# Substitutions in a minibinder against a Shedu SduA domain protein

The target is an SduA domain-containing protein of the Shedu anti-phage system from Gammaproteobacteria, and the sequence shown may be a single domain of it. The site combines a largely hydrophobic helical surface with an exposed strand edge.

Target sequence: MWYLAIGSLLKKYFNFGHHEAHVFNEFRLGTSFKADYLLLGENSDGWHFVFVELEAPSGSITLQNGDFGNVLRKGESQVKDWEIWLEENFDSLSEFFNRHKTIEKSLPHEFYKLDKTLIHFVVIAGRRKDFNQRTYRIRREGEQNRKLFLHYDNLIDSVKQLIEPNTFTY

Starting binder, 66 residues: SIEEIFGKDLTEDELKEFFDSLTVEEDGQKYADLNKMLDAVKRFRPKNRKLLLKLIIKEFFEKINQ

This is the structural model for those sequences.
Amino acid sequence: MWYLAIGSLLKKYFNFGHHEAHVFNEFRLGTSFKADYLLLGENSDGWHFVFVELEAPSGSITLQNGDFGNVLRKGESQVKDWEIWLEENFDSLSEFFNRHKTIEKSLPHEFYKLDKTLIHFVVIAGRRKDFNQRTYRIRREGEQNRKLFLHYDNLIDSVKQLIEPNTFTY
Amino acid sequence: SIEEIFGKDLTEDELKEFFDSLTVEEDGQKYADLNKMLDAVKRFRPKNRKLLLKLIIKEFFEKINQ
């Protein structure tokens, strides 16, 4: 069931995956890191990669003033570690994708060399009540760098919209 | 058969088994085709879609209580 919920983010928050879309669980970045999920989406502009980190739904999500608390900062730090790893090691993933995508087909060039404009990150943490106006401002700033900070109510609303498409949520 | 599941009301276990059948494991990596999952959801009877959403919310609630 989590594959469908996480996969719904591709349709809700991104404009790719119209041709092909895949959801990977516990996707390894070498021996150093493991993303909770990887979403692969293809559109006419090529293949895009969405790395997803699931953080705690409760705890220190945000500070009283709406800044990121420890839970969101942990997710933010994890994404930064992934970015650094990908800048040095992205090409090492091509062997894995060859085995899983098409054993009889060549991979497109997007799988062999890092293009940061094709790489996206999602951190899911906390609940709707944890995000205030300041938090949403920080979230919008993150979107300029292909980082999307969501709460678990966003995830539930996303999958609701996918299953029952006339339901509107914030 | 796959066509049979679209013509009947499903139990919780039958829904779980169906979505498990759409996942593939190769070299220790689990993945699924999202478009296959979406095609199935569109073809389910409305009662099965409501049950699916109930199960997803239930799994979310279980995760947040851990």

All structures and binding outcomes described here are computational predictions, and none comes from an experiment.

In the starting design, the binder's second strand and the beginning of its third helix form backbone hydrogen bonds with target Ala21, Val23 and Asn25. Binder helices 2 to 4 cover the target's N-terminal segment and the helix carrying target Ile163. Every substitution is in the binder, and each mutant is compared with its parent, the best design up to that point.

## Mutant 1

Lys30Tyr in strand 2 and Ile56Tyr in helix 4 leave predicted binding about the same. Position 30 bonds to target Asn25 through its backbone, which either side chain allows. Binder Tyr56 adds a hydrogen bond to the backbone of target Met1 and reaches target Leu4, Ala5 and Ile163, but the wider contact brings no evident benefit. The parent is retained.

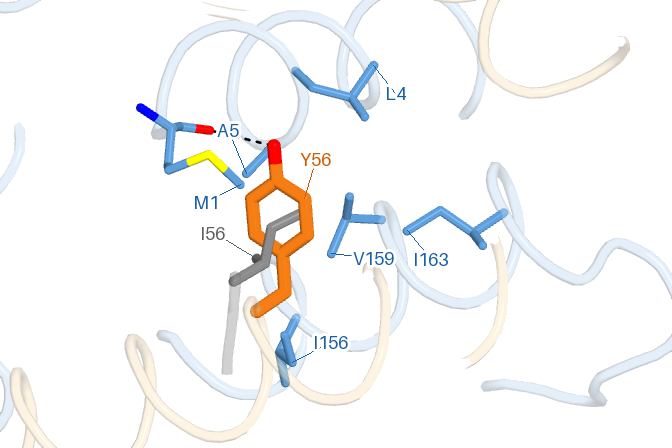
Ile56Tyr, with the old side chain gray, the new one orange, and target residues including Met1, Leu4 and Val159 blue. Throughout, dashed lines are the polar contacts of just the one model drawn; a bond that most other predictions lack is treated as absent in the text.

## Mutant 2

Val24Ile, Asn35Gln and Glu59Thr have little effect on predicted binding and are not kept. Position 24, in strand 1, makes no consistent target contact in either form. Binder Gln35 gives up a hydrogen bond to the backbone of target His19, and Thr59 withdraws from target Met1. Both interactions seem dispensable, although new contacts elsewhere may compensate.

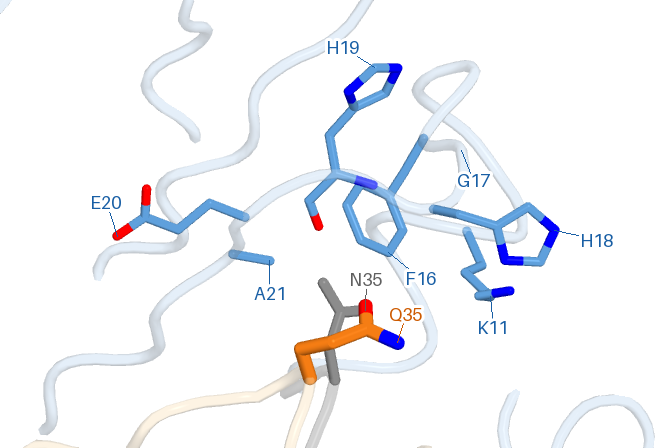
Asn35Gln beside target His18, His19 and Ala21.

## Mutant 3

Thr23Val in a loop and Leu34Phe in helix 3 are predicted to boost binding. Binder Val23 rests on target Tyr3, as the threonine does. Binder Phe34 preserves the backbone bond to target Ala21 and trades target Leu10 for Ser8, Lys11, Val23 and Leu162. The larger ring plausibly fills the space between the target's helices and strand more fully, but its share of the gain is not isolated. This mutant becomes the parent.

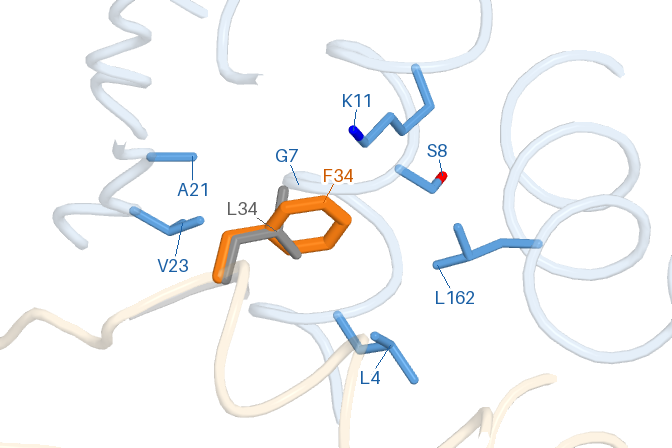
Leu34Phe among target Gly7, Ser8, Lys11, Ala21, Val23 and Leu162.

## Mutant 4

With Leu38His in helix 3 and Leu52Gln in helix 4, predicted binding holds steady. Binder His38 still meets target Leu162, while Gln52 keeps target Met1 and loses Leu4 and Ile163. Neither position appears to require a hydrophobic side chain. The parent stands.

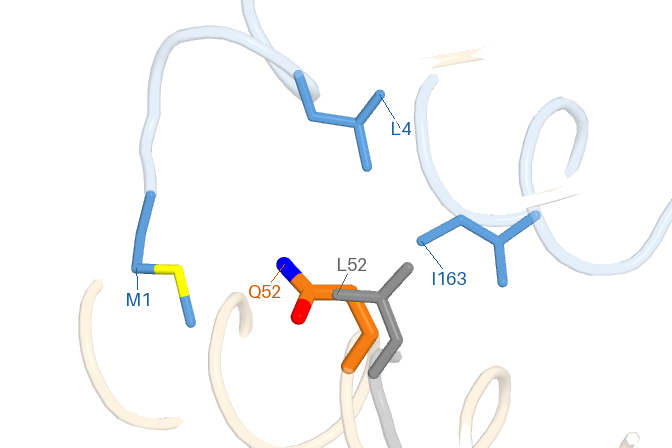
Leu52Gln near target Met1, Leu4 and Ile163.

## Mutant 5

Leu38Phe and Arg49His are predicted neither to stabilize nor to destabilize the complex, and neither is adopted. Binder Phe38 extends from target Leu162 to Lys11, and His49, in helix 4, takes over the arginine's contact with target Ile163. Binder Asn35 meanwhile loses its hydrogen bond to target His19.

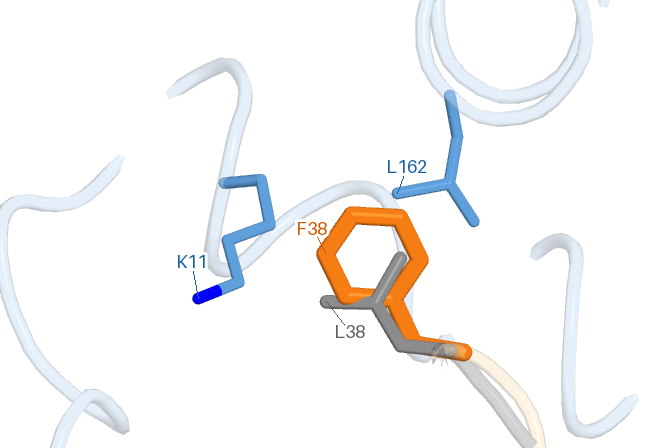
Leu38Phe with target Lys11 and Leu162.

## Mutant 6

Met37Ala, Leu38Gln and Leu53Val give a mutant predicted to bind much like the parent, which stays. The shorter side chains at binder positions 37 and 53 lose target Leu4 and Lys160, respectively. The amide of binder Gln38 forms a hydrogen bond with target Lys11, which may offset the reduced packing.

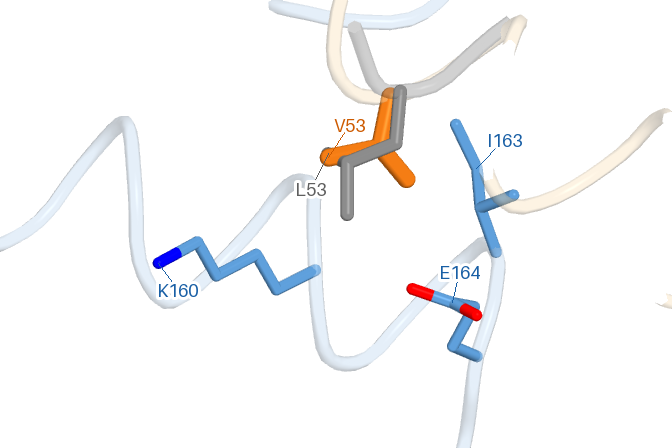
Leu53Val beside target Lys160, Ile163 and Glu164.

## Mutant 7

Asp27Ser and Glu59Leu make no appreciable difference to predicted binding and are set aside. Serine removes the salt bridge between the binder's interstrand loop and target Arg99, while leucine lies against target Met1 as glutamate does. The salt bridge may contribute little, as is common for charge pairs that compete with water.

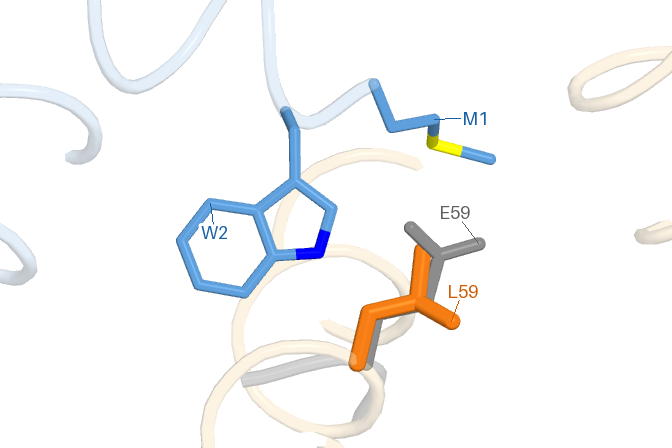
Glu59Leu next to target Met1 and Trp2.

## Mutant 8

Asp33Pro, Arg49Phe and Leu53Met are predicted to destabilize the complex severely and are discarded. The contacts do not explain this: binder Phe49 and Met53 both remain on target Ile163, and the latter merely exchanges target Glu164 for Val159. Proline could strain strand 2 between two residues that bond to the target backbone, but either helix 4 substitution could also be responsible.

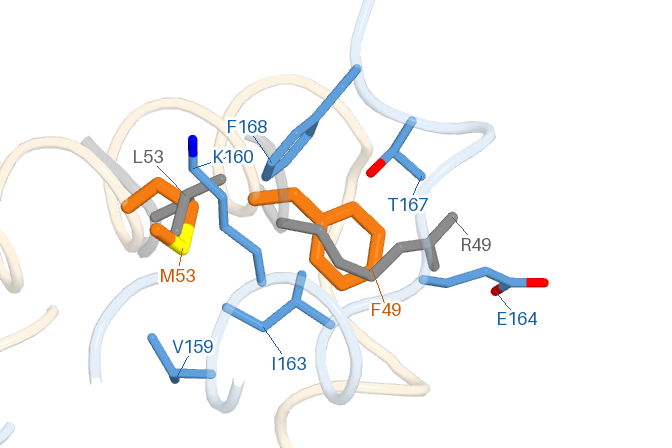
Leu53Met and Arg49Phe along target Val159, Lys160, Ile163, Glu164 and Thr167.

## Mutant 9

With Arg49Leu, Phe60Leu and Lys63Trp, all in helix 4, the modelled interface improves. Binder Leu49 adds target Asn166 to its contact with Ile163, and Leu60 keeps all the partners of the phenylalanine. Where lysine meets only target Trp2, binder Trp63 also reaches target Pro57 and Tyr152. A broad indole suits such ring-bearing neighbours and may contribute to the gain, though the substitutions are not tested separately. All three pass into the new parent.

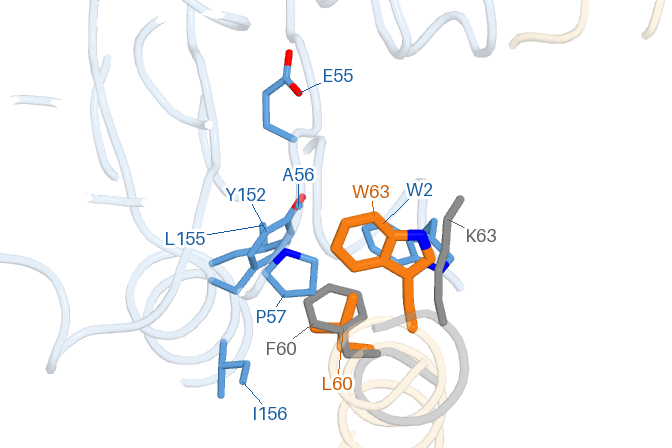
Phe60Leu and Lys63Trp with target Trp2, Pro57, Tyr152, Leu155 and Ile156.

## Mutant 10

Phe19His in helix 2 and Asp33Asn in strand 2 leave predicted binding essentially unchanged. Binder His19 keeps target Met1 and shifts from target Leu4 to Tyr3, while binder Asn33 settles against target His22. Helix 4 loses its contacts between binder Pro46 and target Thr167 and between binder Leu49 and target Asn166, so gains and losses may cancel. The parent is retained.

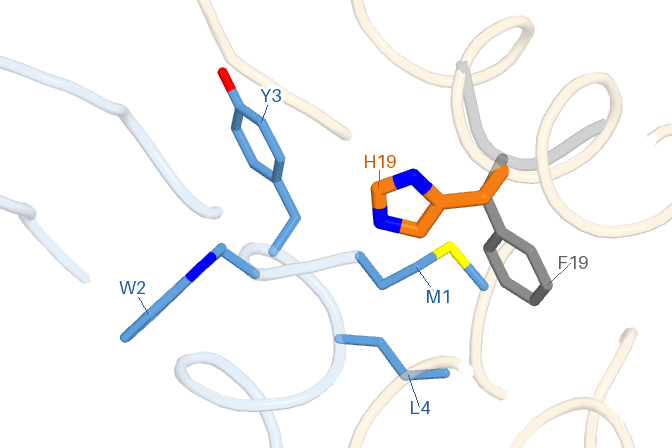
Phe19His near target Met1, Tyr3 and Leu4.

## Mutant 11

Val41Ala and Leu60Ile are neutral for predicted binding and are not carried forward. In helix 3, alanine loses the valine's contacts with target Leu4 and Ile163. Binder Ile60 releases target Ala5 but holds Trp2, Leu155 and Ile156, suggesting that this hydrophobic patch accepts more than one side-chain shape.

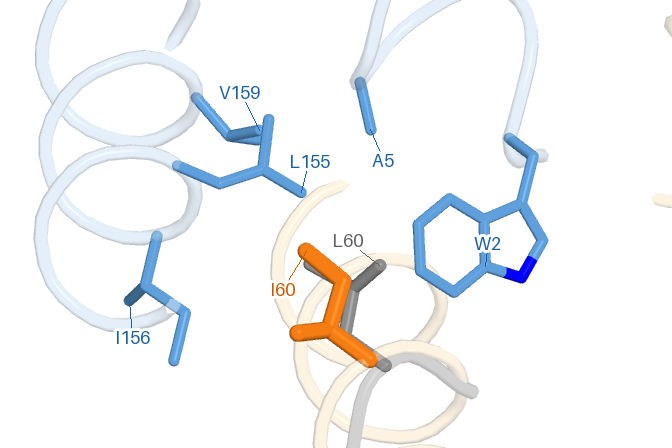
Leu60Ile among target Trp2, Ala5, Leu155 and Ile156.

## Mutant 12

After Gln29Glu and Leu38Trp, predicted binding is comparable to that of the parent, which remains in place. In strand 2, binder Glu29 loses target Phe24 and the hydrogen bond to Asn25. It keeps target Phe27 and Phe96 and gains both a salt bridge and a hydrogen bond with target Arg28, apparently an even exchange. Binder Trp38 spans target Lys11 and Leu162.

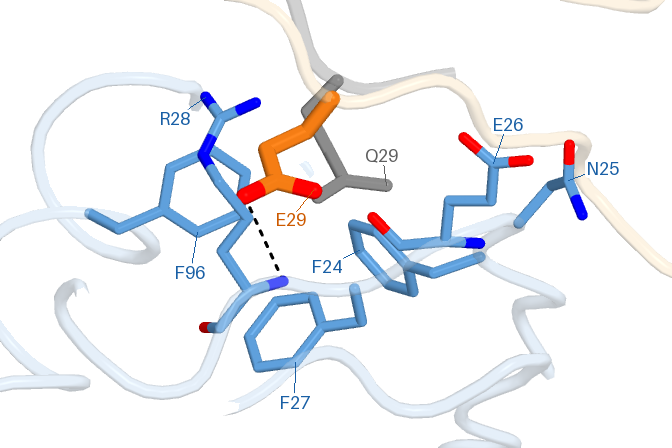
Gln29Glu with target Phe24, Asn25, Phe27, Arg28 and Phe96.

## Mutant 13

Gln29Asn, Leu38Asn and Leu49Phe are predicted to diminish binding sharply and are dropped. Binder Asn29, one methylene shorter than glutamine, loses target Phe24, Phe27 and the hydrogen bond to Asn25, leaving only Phe96. Binder Asn38 and Phe49 just graze target Leu162 and Ile163, respectively. Insufficient reach at position 29 is a plausible cause, but Phe49 also occurs in mutant 8 and is suspect too.

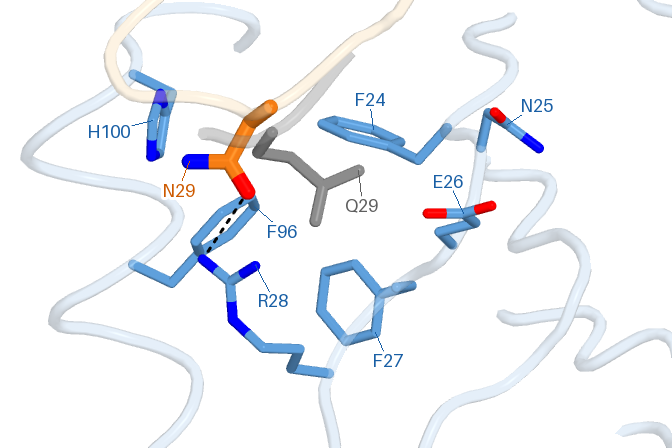
Gln29Asn with target Phe24, Asn25, Phe27 and Phe96.

## Mutant 14

The mutant carrying Glu26Asp, Ile56Ala and Trp63Tyr is predicted to bind about as well as the parent and does not replace it. In strand 1, binder Asp26 loses the hydrogen bond to target His100. Binder Ala56 loses target Leu4 and Val159, although binder Leu52 picks up the former. Binder Tyr63 keeps all the tryptophan's partners, which suggests that either aromatic ring can serve.

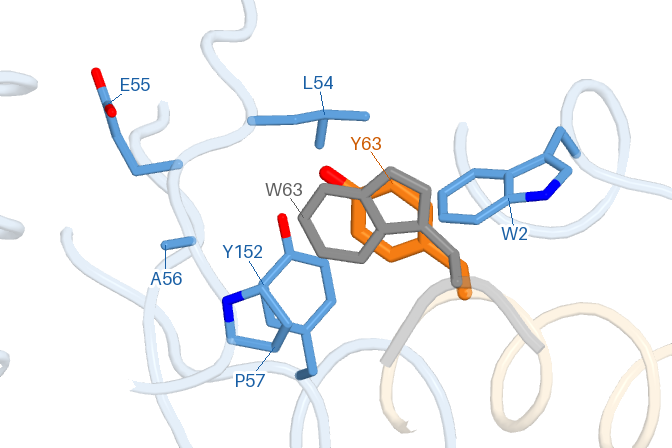
Trp63Tyr beside target Trp2, Pro57 and Tyr152.

## Mutant 15

With Lys42His in helix 3 and Ile64Asn in helix 4, predicted binding is weaker, so the parent is kept. Binder position 42 only brushes target Asn166 in either form. Binder Asn64 has the same neighbours as isoleucine, target Pro57, Arg127 and Tyr152. Placing a polar amide against those rings may cost hydration without a compensating hydrogen bond, although this effect is not isolated.

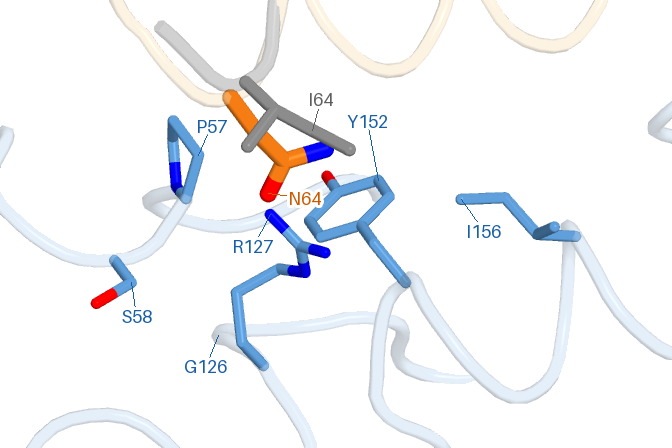
Ile64Asn near target Pro57, Arg127 and Tyr152.

## Mutant 16

Leu15Phe, Tyr31Ala and Leu53Phe yield a mutant that is predicted to bind worse and is not kept. Binder position 15, in helix 2, stays at the fringe of target Met1. Binder Ala31 still meets target Phe24 and Thr102, and Phe53 loses target Glu164. Elsewhere, binder Glu26 loses its hydrogen bond while Gln29 gains others. The contacts single out no cause, though reduced surface at position 31 or crowding at 53 could contribute.

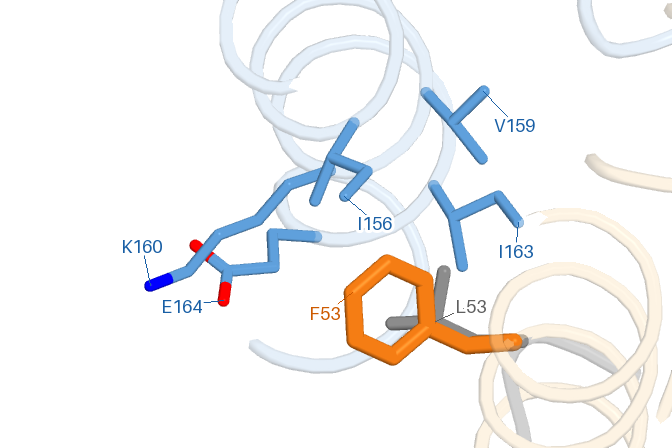
Leu53Phe against target Val159, Lys160, Ile163 and Glu164.

## Mutant 17

Glu26Asp, Lys42Arg and Leu53Lys produce no clear shift in predicted binding, and the parent stands. Here binder Asp26 does keep the bond to target His100. Binder Lys53 lies along target Lys160 and Ile163 and forms a salt bridge with Glu164. Any benefit may be offset by binder Arg42, which brings its positive charge close to target Lys11.

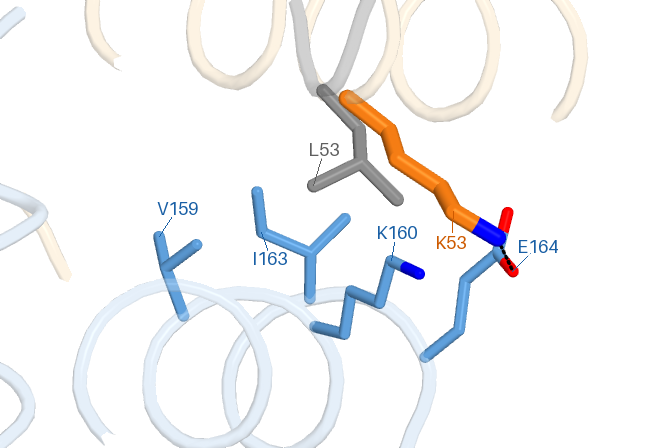
Leu53Lys alongside target Lys160, Ile163 and Glu164.

## Mutant 18

With Asp33Ser, Leu49Arg and Ile56Ala, the modelled interface neither improves nor deteriorates, and none is adopted. Binder Ser33 remains marginal to target Ala21 and His22, Arg49 loses target Asn166, and Ala56 again keeps only target Met1. Tolerance of the restored arginine hints that the gain in mutant 9 owes more to position 60 or 63.

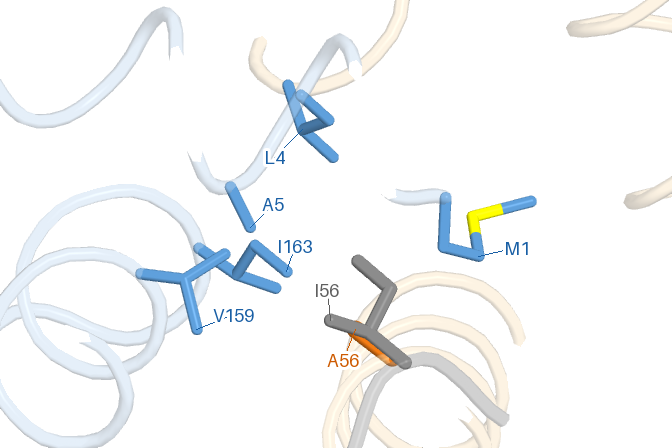
Ile56Ala near target Met1, Leu4 and Val159.

## Final design and preferences of the target

The best design is mutant 9, which carries Thr23Val, Leu34Phe, Arg49Leu, Phe60Leu and Lys63Trp. It is predicted to bind far better than the starting design, and its interface is modelled with confidence.

Final binder: SIEEIFGKDLTEDELKEFFDSLVVEEDGQKYADFNKMLDAVKRFRPKNLKLLLKLIIKELFEWINQ

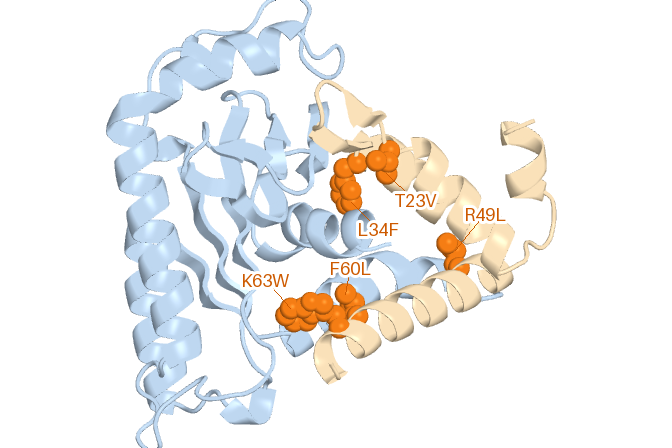
The final complex, with the target pale blue, the binder pale orange, and side chains that differ from the start as orange spheres.

The predictions favor a binder that pairs its backbone with the target's strand edge and packs hydrophobic side chains on the adjoining helices. Binder positions 30, 32 and 34 supply the pairing, with phenylalanine at 34 reaching toward target Gly7 and Lys11. Helix 4 does best with an aliphatic residue at 60, tryptophan or tyrosine at 63 and isoleucine at 64, together covering target Trp2, Pro57, Tyr152 and Ile156. At binder position 29, glutamine or glutamate is long enough to touch target Phe27 and Phe96 while bonding to the target backbone.

Binder positions 38, 56 and 59 accept varied side chains, and extra contacts there bring no predicted gain, nor do the mutants with new salt bridges. The predictions argue against combinations containing proline at 33, asparagine at 29, 38 or 64, alanine at 31, or phenylalanine at 49 or 53. Because every mutant carries several substitutions, each of these preferences remains an inference.